User: Here is the target, protein-N(Pi)-phosphohistidine--sugar phosphotransferase from Vibrionaceae: MSNTQEMNEDFEKIIISIVSYSGEAKGYAYEALSLSEEGKFDEVDAMMEQCNVSVRKAHAVQTDLIRQEICGEKIVVSMIMVHAQDHLMTTLSERELIRKMIEQNRRLHRLEQALLNK

And here is the starting nanobody: QVQLVETGGGLVQPGGSLRLSCTASGFKFSHFLMNWVRQAPGKGLEWLSSILQDGSYKLYADSVKGRFTISRDNAKNTLYLQMNSLQPDDTAVYFCAKGALVGKVEDLDYWGQGTQVTVSS

Co-folded model of the target and the binder:
């Protein structure tokens, strides 16, 4: 059943939590981007804060895994662990890019308002 | 404002099959990992299965692995559990639940009212 002696149900749940919190953060970030395209910038800030909360939760789970390794547990790297790290890393990168795109949309919105008021 | 509504329970004979549905509203369904959990009479809550936001990764408890299949349709805001080869020990109230399982099952804040599954001859 198990691929390794160190992989158990609790460990698997911990790993998937990183992927899940990363996915929540991505969802919030892309929703914020969509809201910025609609000019709803008050809602954008709330969405980006939820994104940050989910990122912090993913980091907290990752920190717990590192603590276990430091305490002398031999942890076999699994494909599930690699997948979880990939999700967290892509989420961090996408969040930063989305922040830049939201700022571009803010500037575009201001230009549109200035042109309509001419 | 989060609502989760389970349907599809009922009485079934040992070896039978049921398909449970959970319809979600009041939140962005596609943003969250979803879970199935059950509570047998006189027992605590038991986690059964989880599915990632896009359906690309699924987890199962050993007790149901190979018999149950979790799936989701994000366009319909619906979570599914296909249950095959049902046994009397599967008799329980089945709940769907929103969000990552970081700790204990009872720490989940959002779940439905449940649907009864009874496996009896």

Where do they meet?

Expert: On a helical stretch of the target from E12 to S34. The binder's CDR1 lies over target E24, G27, Y28 and E31, CDR2 covers target I16, V19 and S20, and CDR3 meets target Y21. Numbering is sequential along each chain, not an antibody scheme. All structures and binding effects here are computed, not measured.

User: Binder L33 rests on target S20, and binder Y57 on target I16 and I80. How does predicted affinity change with L33→H and Y57→L?

Expert: Predicted affinity falls sharply. The variant has no reliable modelled placement, so contacts cannot explain the loss or assign it to either edit.

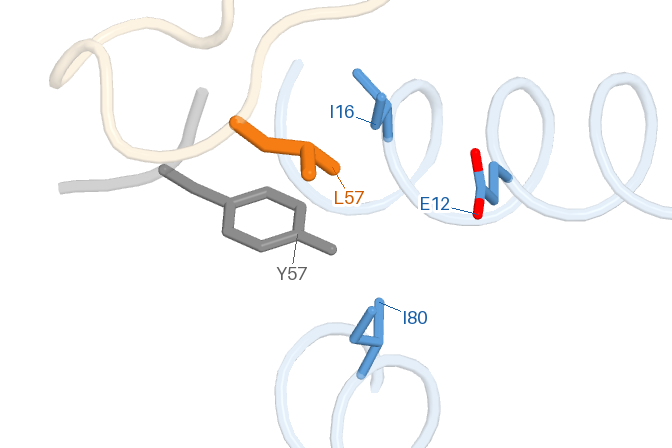
Y57→L near target E12, I16 and I80, with the old side chain gray, the new one orange and target residues blue. The close-ups each come from a single predicted structure, whose polar contacts are dashed; the discussion ignores those that don't recur across predictions.

User: Binder Q53 hydrogen-bonds to the target's S20 backbone and touches its G23, while binder V102 meets target Y21. Does a variant with Q53→Y and V102→W hold on more tightly in the model?

Expert: Seemingly not; its predicted grip loosens. W102 keeps target Y21, but Y53 only grazes target H87, and binder L52 leaves target I16. The lost backbone bond may matter, though neither edit is isolated.

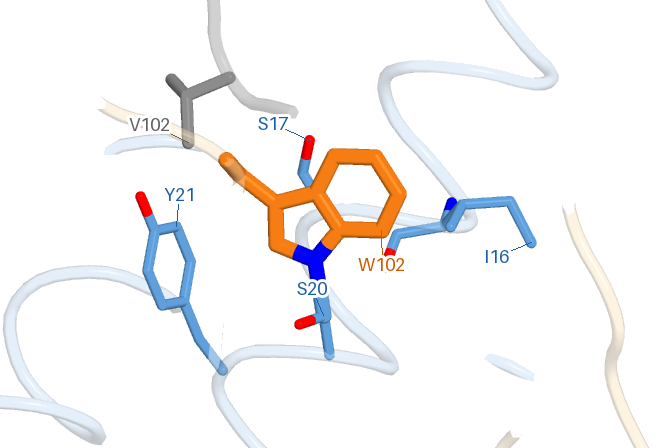
V102→W near target I16, S17, S20 and Y21.

User: Binder H31 touches target G27 and E31 and hydrogen-bonds to the G27 backbone. Would H31→Y be predicted to mature affinity?

Expert: Yes, predicted affinity improves, and this variant becomes the running best. Y31 keeps both G27 interactions, lies against target Y28 and hydrogen-bonds to target E31. The larger ring probably covers more of the surface that glycine leaves open, while offering a hydroxyl to the glutamate.

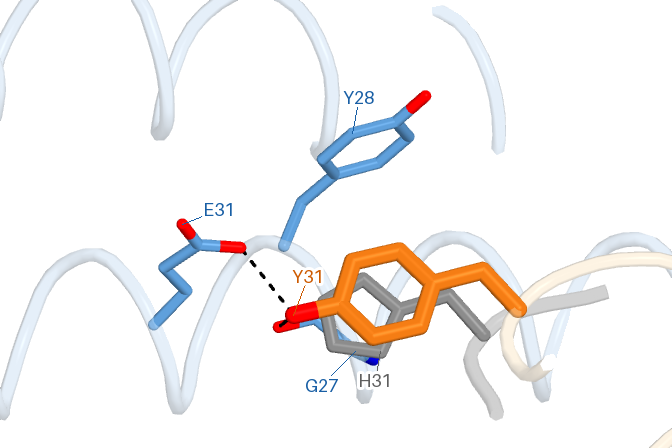
H31→Y near target G27, Y28 and E31.

User: Binder L101 touches target K13, and its backbone hydrogen-bonds to target S17. Could L101→Y boost predicted binding?

Expert: No, predicted binding stays about level, so L101 remains. Y101 settles on target S17 and Y21, while binder V102 exchanges target Y21 and V61 for K13 and I16. The gains and losses seem to cancel.

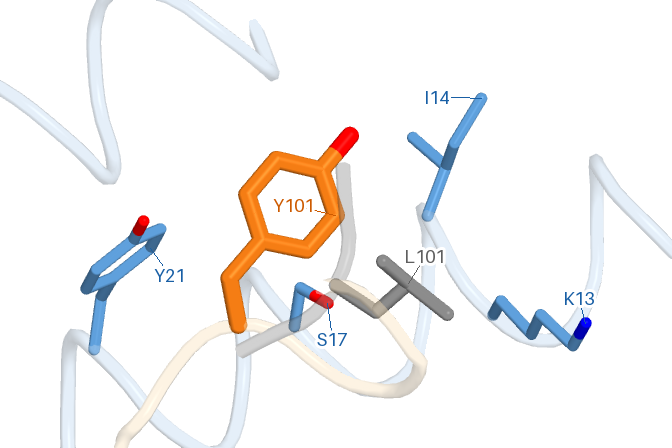
L101→Y near target K13, I14, S17 and Y21.

User: Binder L52 nestles among target I16, V19 and S20. What does L52→H do to predicted affinity?

Expert: Predicted affinity drops steeply. H52 retains only target V19, and binder Y57 and L59 lose interactions with target E12. A polar ring probably fits this largely hydrophobic patch less well than branched leucine.

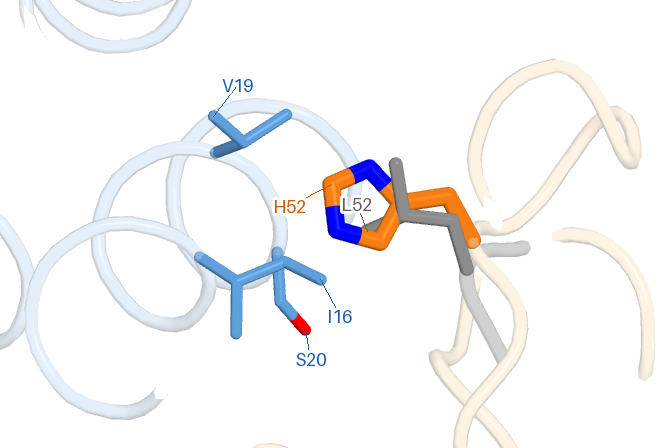
L52→H near target I16, V19 and S20.

User: Does the modelled grip tighten if that same leucine takes the edit L52→Y?

Expert: Seemingly not; the modelled grip loosens, though less than with histidine. Y52 touches target V19 and H87 and hydrogen-bonds to the V19 backbone. Both rings give up target I16 and S20, suggesting that leucine's shape matters.

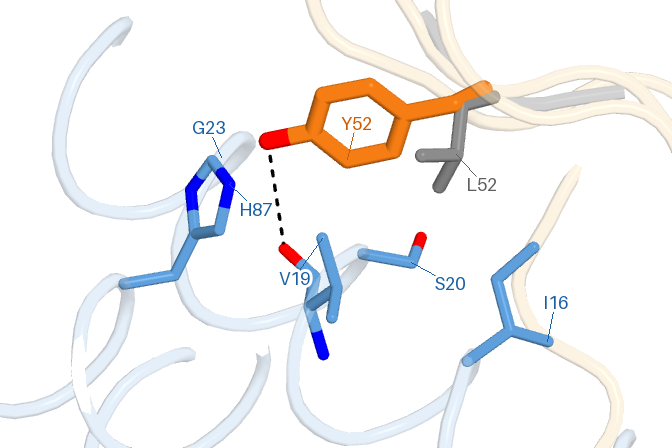
L52→Y near target I16, V19, S20, G23 and H87.

User: Binder L33 sits on target S20. Would L33→F count as affinity-maturing in the predictions?

Expert: No, it badly erodes predicted affinity. F33 touches target I16 as well as S20, but binder L52 loses its own contact with that isoleucine. The ring may crowd its neighbour out.

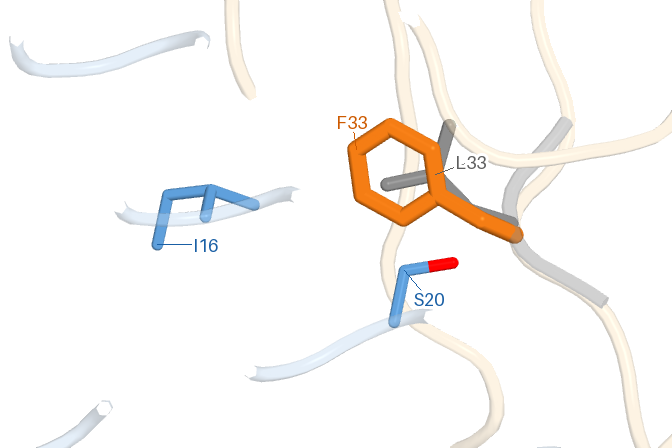
L33→F near target I16 and S20.

User: Binder L59 touches target E12, K13 and I16, and binder V102 touches target Y21 and V61. Could L59→Y with V102→S boost computed binding?

Expert: No, the pair is expected to reduce binding. Y59 keeps only target I16, and S102 merely brushes target S17 and Y21. The binder shifts, breaking its Y31 bond to the target's G27 backbone. Thinner packing at either edited position could be responsible.

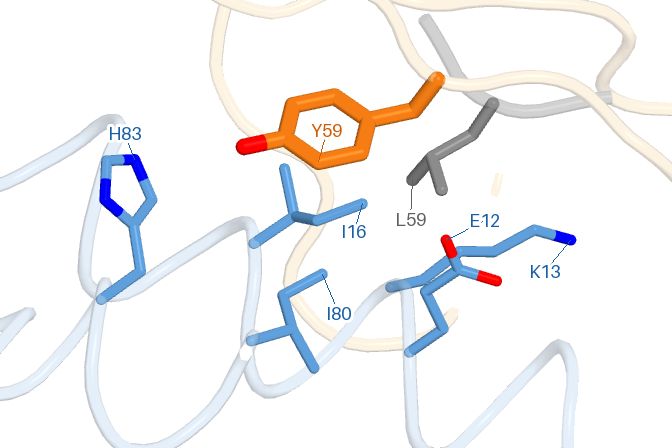
L59→Y near target E12, K13, I16, I80 and H83.

User: Binder F32 lies on target E24 and Y28, and binder L59 still on target E12, K13 and I16. Describe the change in predicted affinity from F32→Y with L59→N.

Expert: Predicted affinity rises, and both edits join H31→Y in the running best. Y32 touches target E24 and G27 and hydrogen-bonds to the target's Y28 backbone, while N59 just skims target K13. The binder resettles: its K28 lies against target Y30 and E31 but loses a salt bridge to the latter, and its Y31 gains target K26 while giving up Y28 and the G27 backbone bond. The new seating may explain the gain, but this variant cannot divide the credit.

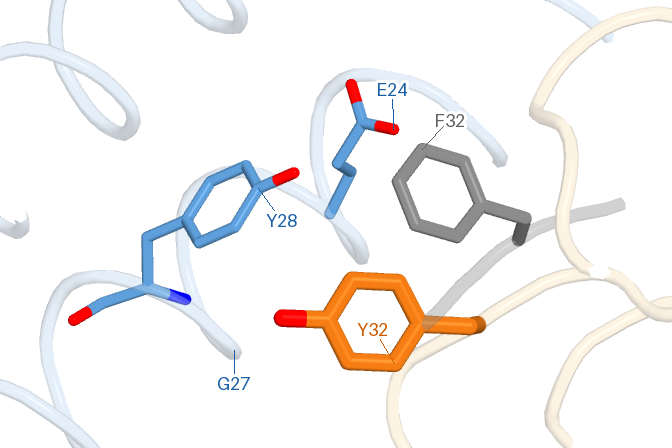
F32→Y near target E24, G27 and Y28.

User: Binder Y32 now meets target E24, G27 and the Y28 backbone. Is the Y32→H variant predicted to hold on more tightly?

Expert: Seemingly not; its predicted hold weakens. H32 hydrogen-bonds to target E24 and Y28, but the binder moves and CDR1 loses contacts with target K26 and Y30. The added polar bonds apparently do not repay that lost packing.

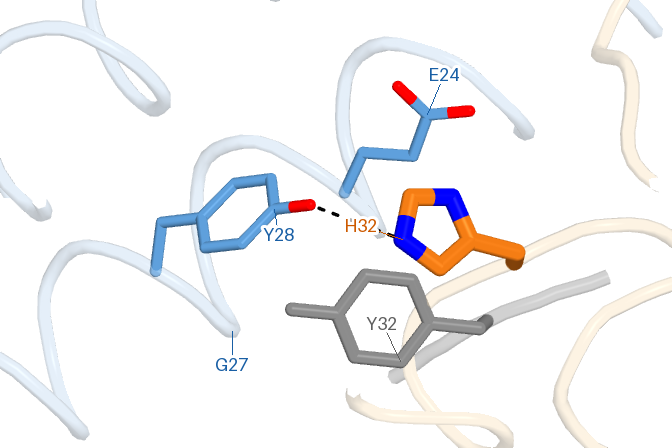
Y32→H near target E24, G27 and Y28.

User: In this running best, binder L101 rests on target Y21. Would L101→Y mature predicted affinity here?

Expert: No, it erodes predicted affinity severely. Y101 hardly reaches target S20, binder L52 loses target I16 and S20, and binder V102 loses target K13. An edit that is neutral in the earlier setting is costly here, perhaps because the new seating accommodates the ring poorly.

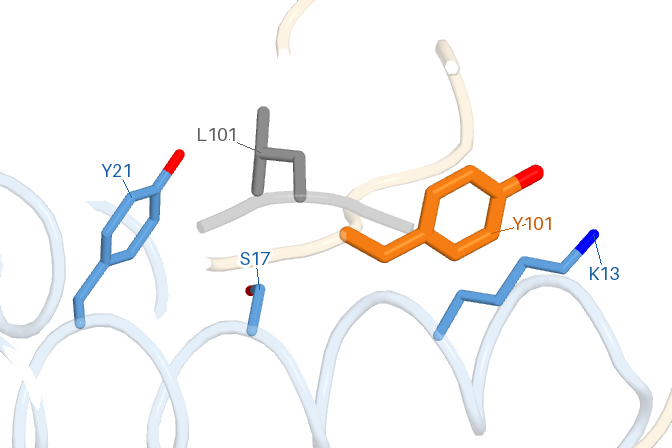
L101→Y near target K13, S17 and Y21.

User: Binder N59 only skims target K13. Could reverting it, N59→L, boost predicted binding?

Expert: No, predicted binding declines. L59 regains target E12, K13 and I16, but the binder shifts, its K28 losing packing against target Y30 and E31, and its Y31 against target K26. This isolates a benefit of N59 alongside Y32, possibly from letting CDR1 settle at the other end of the site.

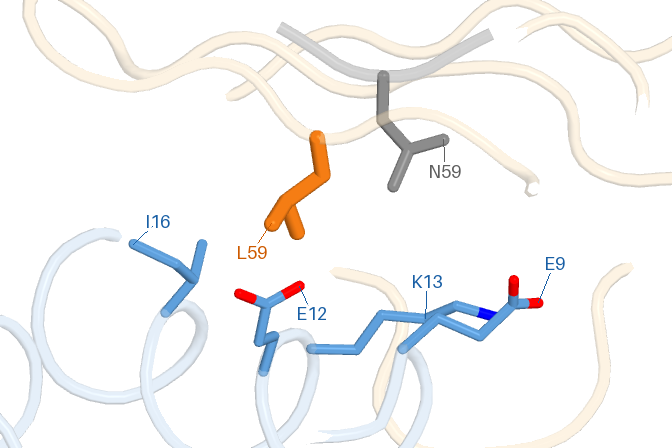
N59→L near target E9, E12, K13 and I16.

User: Back to binder L101, on target Y21. How does predicted affinity respond to L101→D?

Expert: Predicted affinity falls a long way. D101 scarcely touches target Y21, and CDR1 loses contacts with target G27, Y30 and E31. A short, charged side chain is probably a poor substitute for leucine against an aromatic ring.

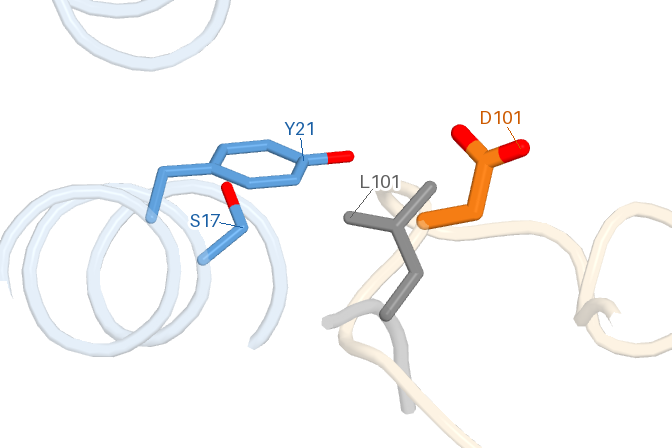
L101→D near target S17 and Y21.

User: Binder Q53 now hydrogen-bonds to the target's V19 backbone, and binder Y57 touches target E12 and I16. Does Q53→F with Y57→R tighten the modelled grip?

Expert: Seemingly not; the modelled grip slackens. F53 meets target V19, G23 and H87, R57 meets target I16 and I80, and binder L52 loses target I16. Phenylalanine's side chain cannot replace glutamine's hydrogen bond, a plausible cost, although R57 may also contribute.

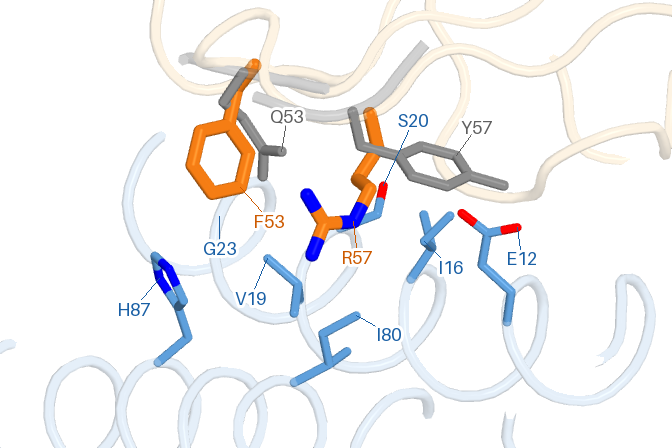
Q53→F and Y57→R near target E12, I16, V19, G23, I80 and H87.

User: Would N59→W, at the binder position that skims target K13, be predicted to mature affinity?

Expert: No, it erodes predicted affinity. W59 hydrogen-bonds to target E12 and touches I16, but binder Y57 trades target E12 for I80, and binder L52 loses target S20. Bulk here seems to gain local contacts at the expense of others.

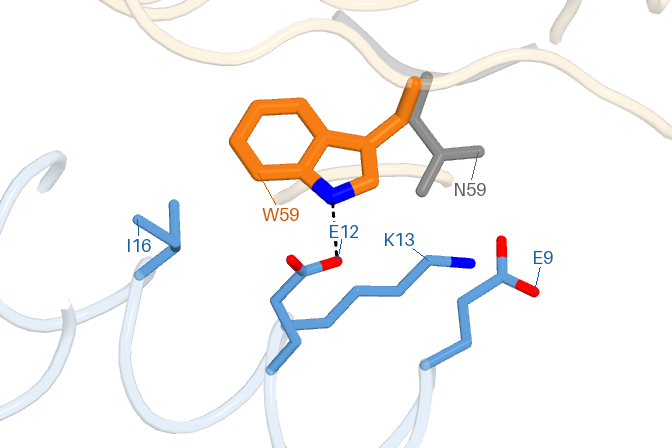
N59→W near target E9, E12, K13 and I16.

User: Binder Y31 covers target K26, G27 and Y30, and binder Y57 covers target E12 and I16. Could Y31→L with Y57→G boost computed binding?

Expert: No, computed binding is greatly reduced. The binder shifts, with L31 on target G27 and Y28 and G57 making no lasting contact. Removing both rings probably strips packing from both ends of the site, in unknown shares.

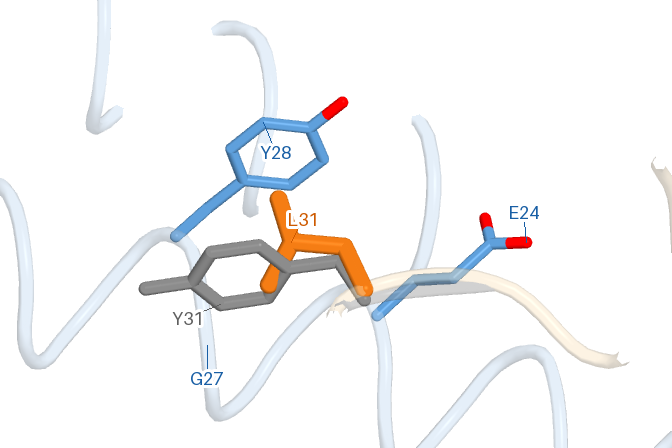
Y31→L near target E24, G27 and Y28, with the old binder laid onto the new pose.

User: For those same two tyrosines, describe the change in predicted affinity from Y31→N with Y57→F.

Expert: Predicted affinity plunges. The binder moves, N31 makes only glancing contact with target G23, E24, G27 and Y28, and F57 keeps just target I16. Binder D62 also approaches the like-charged target E9. Lost packing and repulsion could both contribute, and neither edit can be blamed alone.

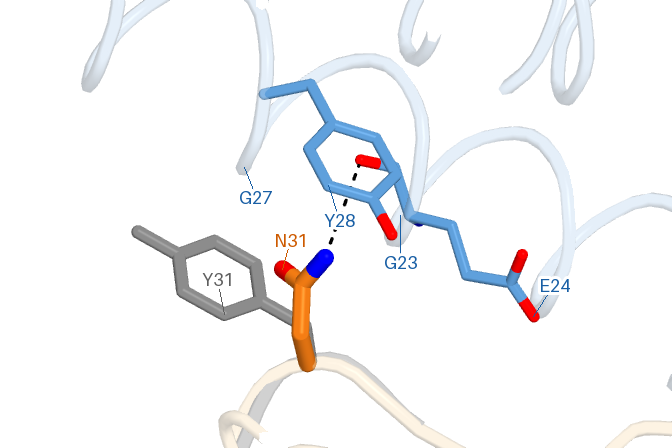
Y31→N near target G23, E24, G27 and Y28, with the old binder laid onto the new pose.

User: Binder A100 touches target Y21, and its backbone hydrogen-bonds to target S20. Does the A100→V variant hold on more tightly in the model?

Expert: Seemingly not; its predicted grip loosens. V100 keeps both interactions and also presses on target S20, which binder L52 no longer touches. The added bulk may compete with that leucine for room.

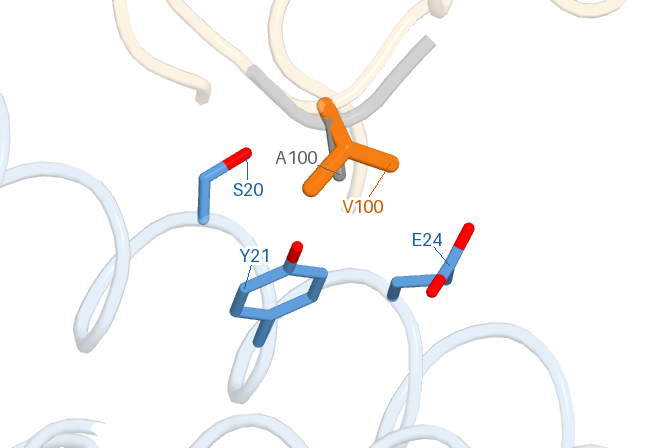
A100→V near target S20, Y21 and E24.

User: Which design comes out best overall?

Expert: The variant carrying H31→Y, F32→Y and L59→N. Its predicted binding is far better than the starting design's, though the modelled interface is only moderately certain.

Its sequence is: QVQLVETGGGLVQPGGSLRLSCTASGFKFSYYLMNWVRQAPGKGLEWLSSILQDGSYKNYADSVKGRFTISRDNAKNTLYLQMNSLQPDDTAVYFCAKGALVGKVEDLDYWGQGTQVTVSS

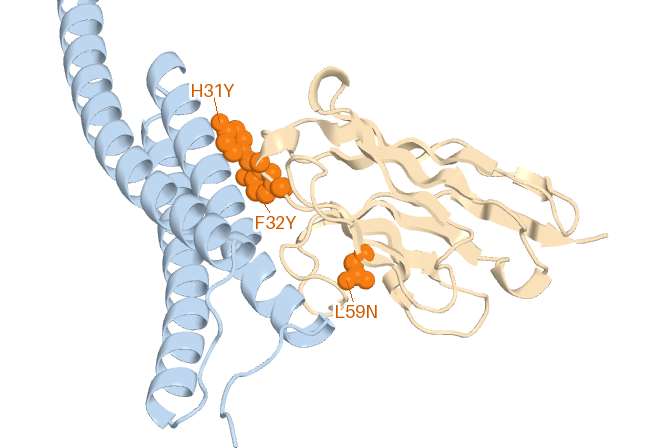
The final complex, with the target pale blue, the binder pale orange, and the side chains from H31→Y, F32→Y and L59→N as orange spheres.

User: What does this target want from a binder?

Expert: The predictions favor tyrosines at binder positions 31 and 32, covering the target helix around G27, although F32→Y is never assessed alone. In the centre they favor leucines at binder 33 and 52, with L52 against target I16, V19 and S20. Against target Y21, they favor a small A100 and an aliphatic L101 on the binder. At binder 59, small, polar asparagine fares better than leucine or tryptophan despite touching less.

Binder Q53, which bonds to the target backbone, and binder Y57 and V102 seem worth keeping, but that evidence comes only from paired edits. The predictions argue against rings at binder 33 or 52, aspartate or tyrosine at 101, and extra bulk that draws binder L52 off its patch, a loss shared by many of the poorer variants.